The target was the ribosomal silencing factor RsfS from Bacillota.

Target sequence: MLTPREIADTAVKTLDAKQAKDIKLLHTTDLTVLADYFIICTATSSTHVKTLTDEVDKALSELGEPPLRREGYRGGGWILLDFGCVIVHIFQQDMREFYNLEHLWSDAEEISLSALPGPTA

Starting minibinder sequence: SSIPYRMYEALVAKIAKKFGVSPEELEEVIEEIAEEVLEELEEDLEDEEFLDMAKFYAAVFIEILMMRYGGSPKENKEKAKKRLKKIIKRIKKQ

Here is the predicted structure of the unmutated complex.
């Protein structure tokens, strides 16, 4: 069973490997009861949104941590993957800018992607 | 239902449990915040998706304010309205 941080790290690595843009990893444990981590990224098309979603789902499912739910928004410009302690938001750019979720928790620590454990794999 | 609405529902339930407040009272205050801000900014209250977004953002701000300053949802209403106005104005500039 993975820790919340290990789930988040796996999701970020998968998104990066599949060319997601502008990946943000926010540590929110002390700011909201919704999750310990939020991950926000940009896809370049609705097809890319689906690919990123499927690859993150697959990577974590293979590690025994399938998402609790997958939710899509009309038009395919936004998908949410809910792992309980980690919530992953995959947006097309216009939807990301419109909803501006990262501003809601502007006080959250943004975890540097260069500091992620496990680059030895 | 919309992603903002589902996040709103989840957050309200968790806030109510965390702070020991009535879910119904919490929902009433959040709805007041969202509706009053949208009216003050001349936004369409019948735009269900925008209202759902405003409710979710208001719930986020209420949680933050109750953690920082204590007090009830009602006691934090005006501070939450101020924060919601700022973010909605920012979104409308886009």
């Amino acid at each position: 069973m993975l820790t919340p941080r290990e789930i988040a790290d796996t999701a970020v690595k998968t998104l990066d490997a599949k060319q997601a843009k502008d990946i943000k990893l926010l540590h929110t444990t002390d700011l909201t009861v919704l999750a310990d981590y939020f991950i926000i990224c940009t896809a370049t098309s609705s097809t890319h949104v689906k690919t990123l979603t499927d690859e993150v789902d697959k990577a974590l499912s293979e590690l025994g941590e399938p998402p609790l739910r997958r939710e899509g928004y009309r038009g395919g410009g936004w998908i949410l993957l809910d792992f309980g302690c980690v919530i992953v938001h995959i947006f097309q750019q216009d939807m990301r800018e419109f909803y501006n979720l990262e501003h809601l928790w502007s006080d959250a620590e943004e975890i540097s992607l260069s500091a992620l454990p496990g680059p030895t794999a | 239902s919309s992603i903002p609405y589902r996040m709103y529902e989840a957050l309200v339930a968790k806030i109510a449990k965390k702070f020991g407040v009535s879910p119904e009272e919490l929902e009433e205050v959040i709805e007041e915040i969202a509706e009053e801000v949208l009216e003050e900014l001349e936004e369409d209250l019948e735009d269900e998706e925008f209202l759902d977004m405003a409710k979710f953002y208001a719930a986020v701000f209420i949680e933050i304010l109750m953690m920082r300053y204590g007090g009830s949802p009602k006691e934090n209403k005006e501070k939450a309205k101020k924060r919601l106005k700022k973010i909605i104005k920012r979104i409308k500039k886009q």

All structures and binding effects described here are computed predictions that only experiments could confirm.

The first mutant combined S2I, K14F, K18Y and I64M, and its predicted binding was far weaker. In the starting binder, which remained the template, Ser2 lay against target Tyr73, both lysines rested on target Val33, and Ile64 only grazed the surface. The mutant could not be placed reliably on the target, so no single mutation could be blamed.

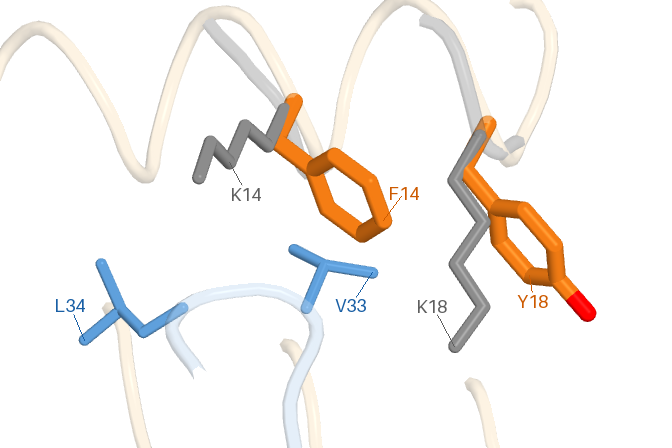
K14F and K18Y, overlaid on the template's pose near target Val33 and Leu34, with old side chains gray, new ones orange and target residues blue. Here and below, any dashes link polar atoms that lie close in one sampled model; the text goes by what most predictions agree on, which may be fewer bonds.

Together, E49V, F50Y and I87L were predicted to be beneficial, and this mutant became the template. Binder Glu49 had hydrogen-bonded to target Tyr73, whereas Val49 settled against target Phe98, as did binder Met53. Tyr50 preserved the contact with target Phe98, and Leu87 those with target His103 and Leu104. Fuller nonpolar coverage of the Phe98 ring may explain the gain, though the mutations were not tested separately.

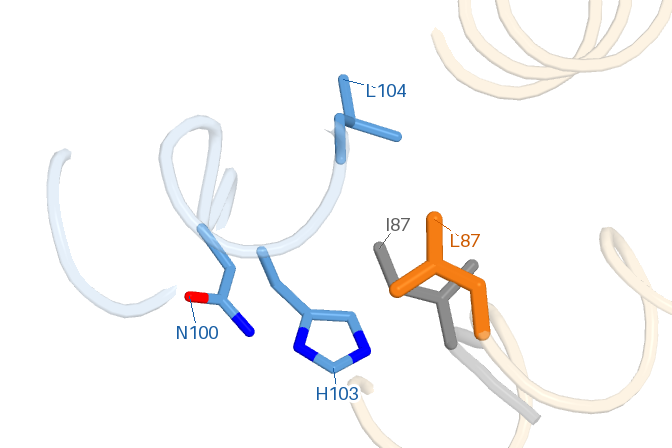
I87L beside target Asn100, His103 and Leu104.

E63N alone was predicted to boost binding greatly and was carried forward. Like the glutamate, binder Asn63 hydrogen-bonded to target Thr32 and the backbone of Val33. Elsewhere, binder Lys14 gained a hydrogen bond to the target's Leu34 backbone, and binder Met7 and Tyr57 reached target Ile87 and Leu101, respectively, although binder Phe56 left target Trp105. A shorter, uncharged side chain may have satisfied this loop without the cost of stripping water from a carboxylate.

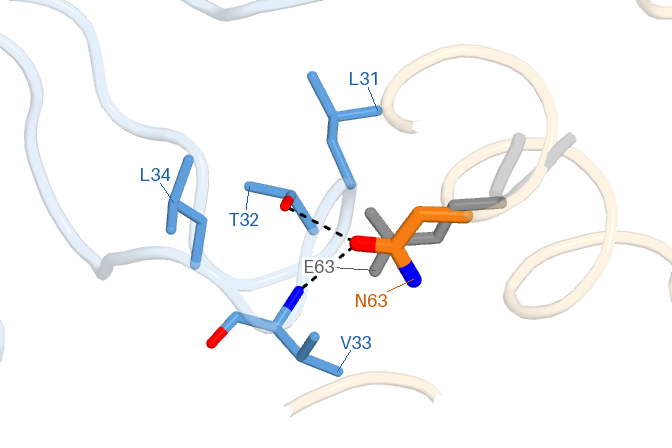
E63N against the target loop from Leu31 to Leu34.

V49L gave a predicted loss. Binder Leu49 still touched target Phe98 and added Tyr99, but binder Tyr57 lost target Leu101, and binder Gln94 lost hydrogen bonds to target Glu97 and Asn100. The larger side chain perhaps shifted the binder, gaining a local contact at the expense of others.

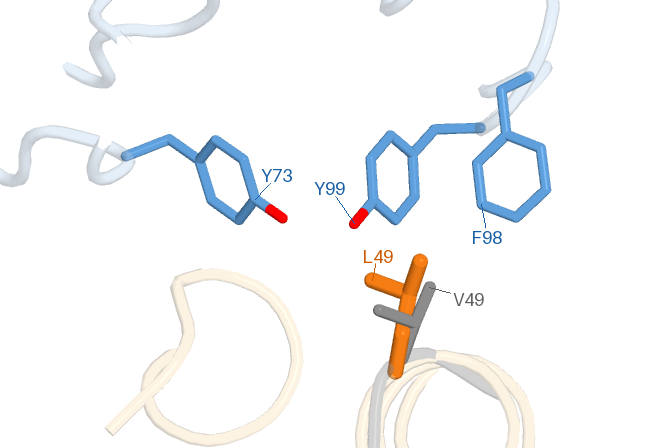
V49L near target Tyr73, Phe98 and Tyr99.

With F61Y, N63D and Y69N, the binder was far less likely to bind, by the model. Tyr61 stayed on target Leu104, Asp63 kept the hydrogen bonds to target Thr32 and Val33, and binder position 69 had no stable contact before or after. Nearby packing rearranged, with binder Phe56 and Ile64 losing target Leu34 and Leu31. The return of negative charge at position 63 was a plausible cause, consistent with E63N, but was not isolated.

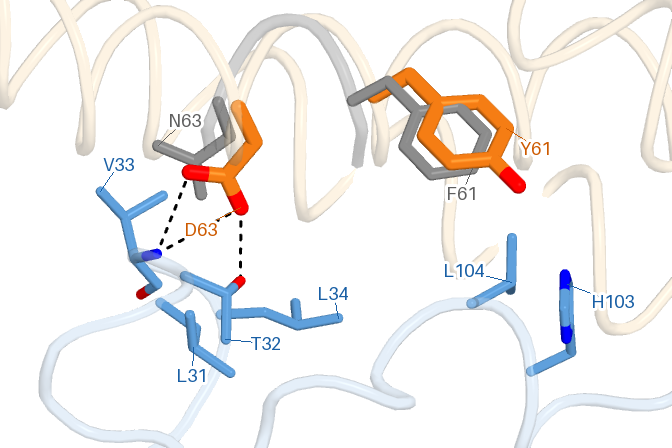
N63D and F61Y with target Leu31 to Leu34, His103 and Leu104.

The combination of A10Y, Y57M and Q94I was predicted to be strongly deleterious. Binder Tyr10 packed against target Leu34 and Arg69, which alanine had hardly reached. However, Met57 kept only target Leu104, giving up Leu101 and the tyrosine's hydrogen bond to the Tyr99 backbone. Ile94 lacked the glutamine's hydrogen bonds to target Glu97, Phe98 and Asn100. These polar losses probably outweighed the added packing.

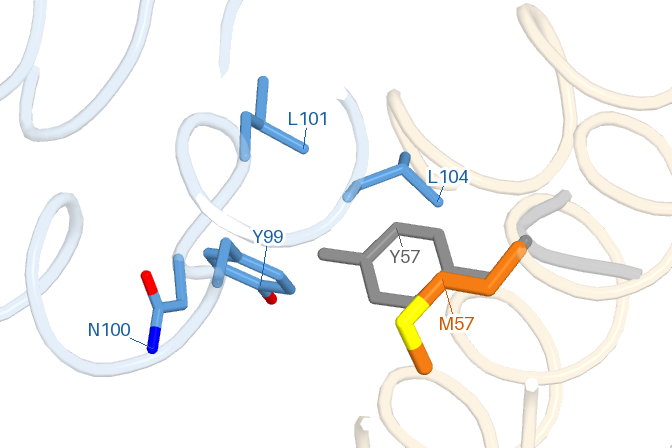
Y57M among target Tyr99, Asn100, Leu101 and Leu104.

A10V, Y57W and R68Y produced a large predicted loss, with no dependable bound arrangement to inspect. In the template, binder Arg68 formed a salt bridge with target Asp107, which tyrosine cannot reproduce. Tryptophan is also bulkier than binder Tyr57 and lacks its hydroxyl, so either change could have contributed, as could valine at the lightly engaged position 10.

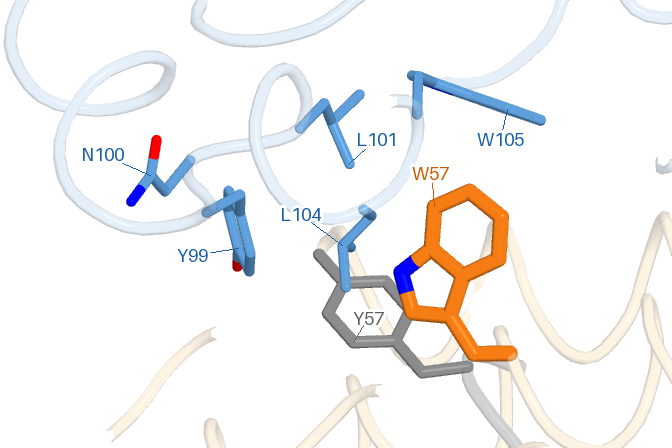
Y57W with target Tyr99 to Leu101, Leu104 and Trp105.

F61L was predicted to diminish binding. Binder Phe61 had leaned on target Leu104, whereas leucine made no lasting contact. Hydrogen bonds from binder Arg90 to target His103 and from binder Gln94 to target Asn100 also disappeared. The reach of an aromatic ring appeared to matter here.

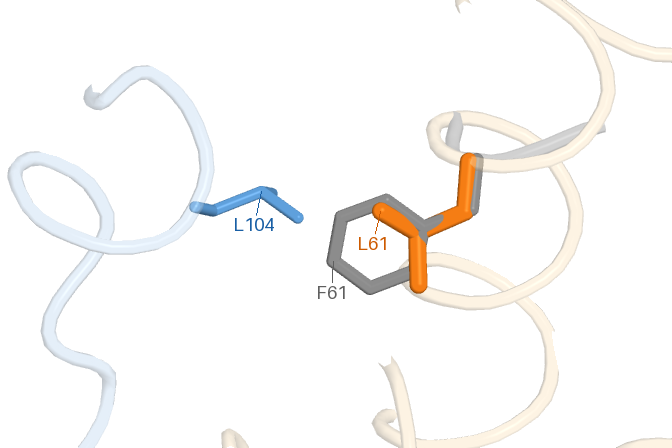
F61L opposite target Leu104.

Predicted binding was much weaker with Y50V, R90A and Q94E. Binder Val50 no longer reached target Phe98, Ala90 lost the hydrogen bond and most of the packing with target His103, and Glu94 retained none of the glutamine's hydrogen bonds. All three withdrew from the same stretch of the target, so their individual costs were unclear.

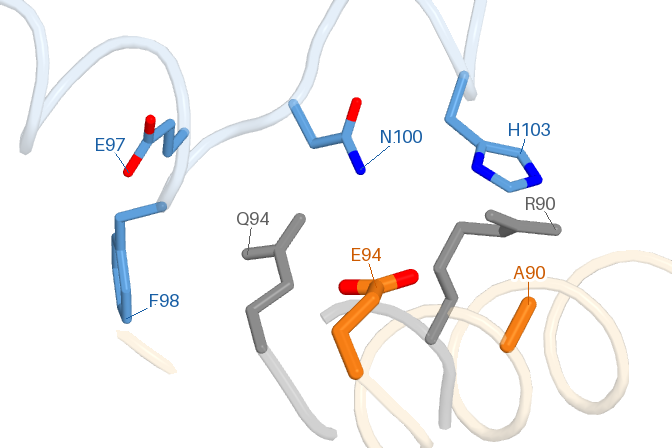
Q94E and R90A near target Glu97, Phe98, Asn100 and His103.

A mutant carrying I3V, I64T and R90M was less likely to bind, by the model. Binder Val3 stayed on target Trp78 and Leu80 but traded Glu71 for Tyr73. Thr64 replaced packing on target Leu31 with a hydrogen bond to its backbone, while Met90 touched target His103 without arginine's hydrogen bond. A salt bridge from binder Arg83 to target Asp107 was among the other losses, for which the new contacts apparently did not compensate.

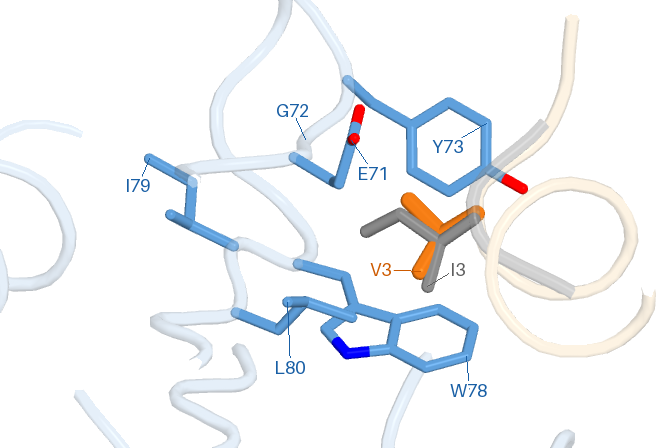
I3V with target Glu71 to Tyr73 and Trp78 to Leu80.

V49A, F61G and N63Q were predicted to diminish binding sharply. Binder Ala49 fell short of target Phe98, and Gly61 left no side chain to meet target Leu104. Gln63 still hydrogen-bonded to the target loop, through the Leu31 and Val33 backbones, but no longer to Thr32. Lost nonpolar packing was a likely contributor, and glycine may also have destabilized the binder's helix.

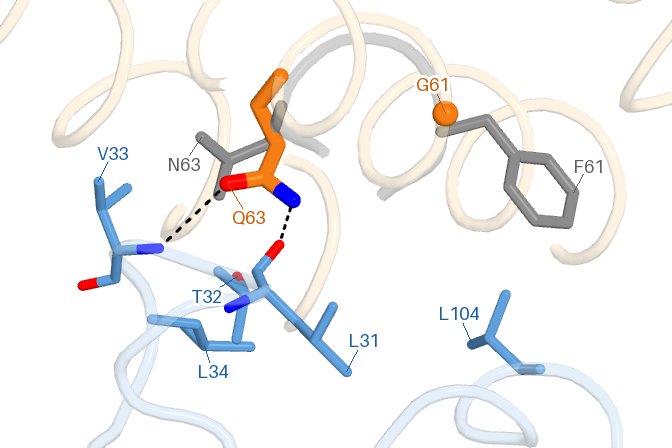
N63Q and F61G alongside target Leu31 to Leu34 and Leu104.

For Y50L, M53K and F56E, the predicted loss was large, and no convincing complex emerged. In the template, these binder positions together covered target Phe98, Tyr99, Leu34 and Leu104. Placing two charges against such a hydrophobic surface was probably costly, since charged groups need water or polar partners.

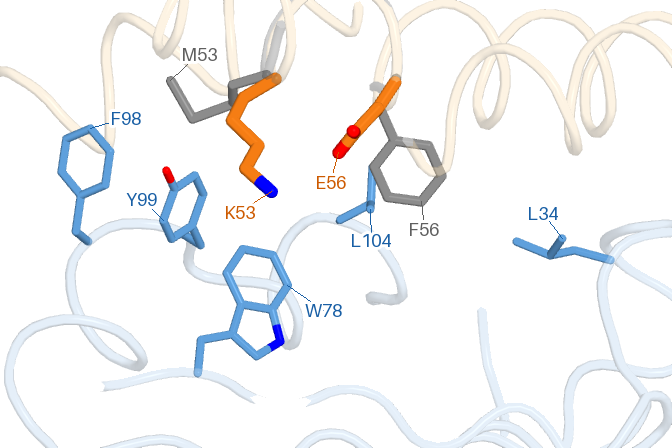
M53K and F56E, overlaid on the template's pose near target Leu34, Trp78, Phe98, Tyr99 and Leu104.

L11P by itself was predicted to be highly deleterious. Binder Leu11 had rested against target Leu34, and the mutant's position on the target was uncertain. Because proline lacks the backbone amide hydrogen that a helix relies on, it may have disrupted the binder's first helix as well as that contact.

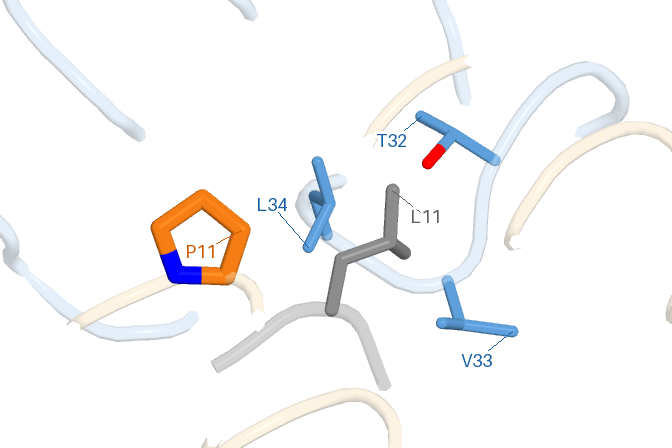
L11P near target Thr32, Val33 and Leu34.

R6S was predicted to be neutral and was not retained. Binder Arg6 had formed a salt bridge with target Glu71, whereas serine hydrogen-bonded to target Arg69 and Glu71. One polar arrangement seemingly substituted for the other.

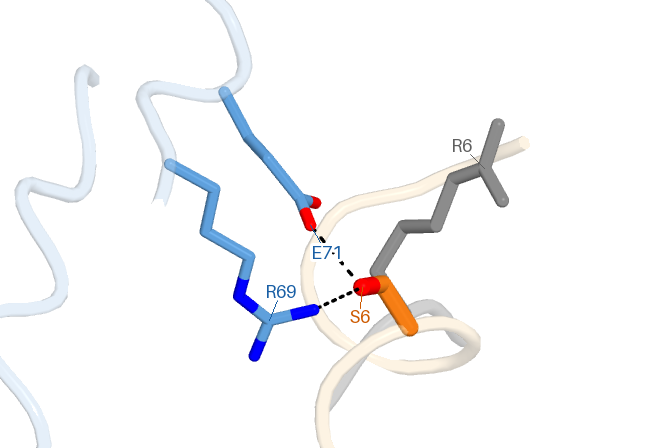
R6S facing target Arg69 and Glu71.

F56Y, F61Y, K86E and R90I gave stronger predicted binding, and all four entered the template. Binder Tyr56 kept target Leu34 but lost Leu104, which binder Tyr61 still touched. Ile90 packed against target His103 without arginine's hydrogen bond, and binder position 86 remained without a stable contact. The contacts, with further losses elsewhere, did not explain the gain. Still, Tyr61 was tolerated here, which pointed toward the other mutations in the earlier F61Y mutant as the source of its predicted loss.

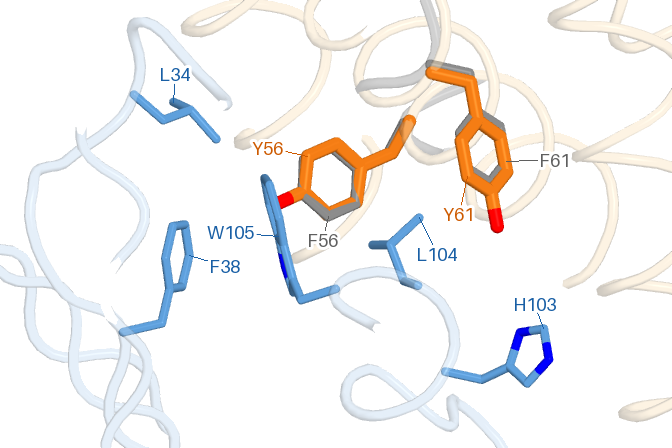
F56Y and F61Y among target Leu34, Phe38, His103, Leu104 and Trp105.

M67I left predicted binding essentially unchanged, and the template kept methionine. Binder Met67 touched target Asp30 and Leu31, while isoleucine touched target Leu31 and Thr32, apparently an even exchange along the loop.

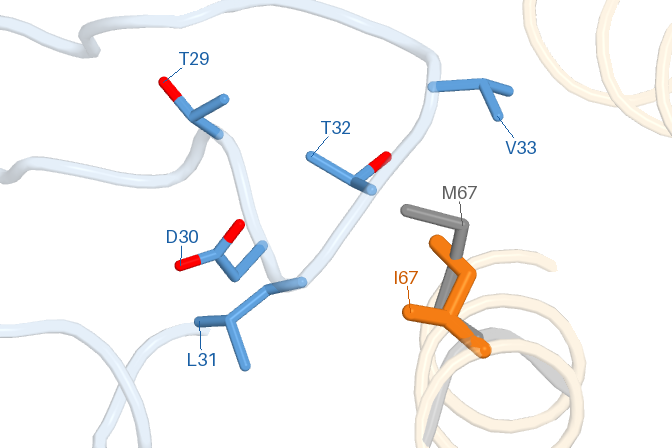
M67I beside the target loop from Thr29 to Val33.

The best design overall carried E49V, F50Y, F56Y, F61Y, E63N, K86E, I87L and R90I. Its interface was modelled with confidence, and its predicted binding was far stronger than the starting binder's.

Final sequence: SSIPYRMYEALVAKIAKKFGVSPEELEEVIEEIAEEVLEELEEDLEDEVYLDMAKYYAAVYINILMMRYGGSPKENKEKAKKRLKELIKIIKKQ

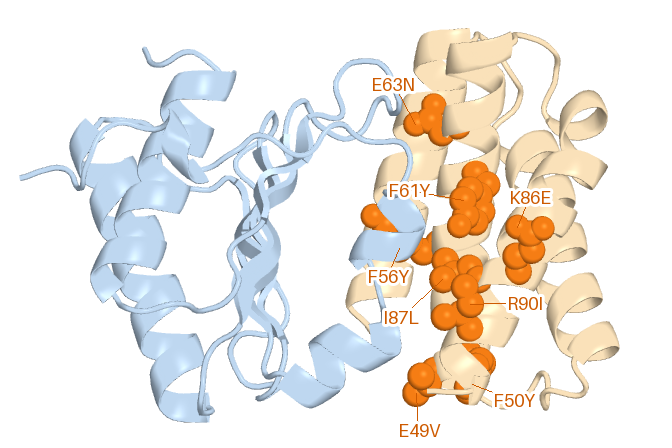
The final complex, with the target pale blue, the binder pale orange and side chains that differ from the start as orange spheres.

The predictions favored a binder with broad nonpolar coverage of RsfS. Binder Val49, Tyr50, Met53 and Ile91 gathered around target Phe98, while binder Val60, Leu87, Ile90 and an aromatic residue at 61 covered the target's His103 to Trp105 stretch. Binder Met7, Leu11 and an aromatic residue at 56 met target Leu34, and binder Ile3 and Pro4 lay on target Trp78.

Among polar contacts, the clearest preference was for a short, neutral asparagine at binder position 63, facing target Thr32 and Val33. Mutants with several changes also suggested keeping binder Tyr57 and Gln94 for their hydrogen bonds to the target backbone, and possibly Arg68 for target Asp107. Binder positions 6 and 67 each tolerated an alternative. The predictions argued against leucine at 49 or 61 and proline at 11 and, less directly, against negative charge at 63 or charges on the hydrophobic face at 53 and 56.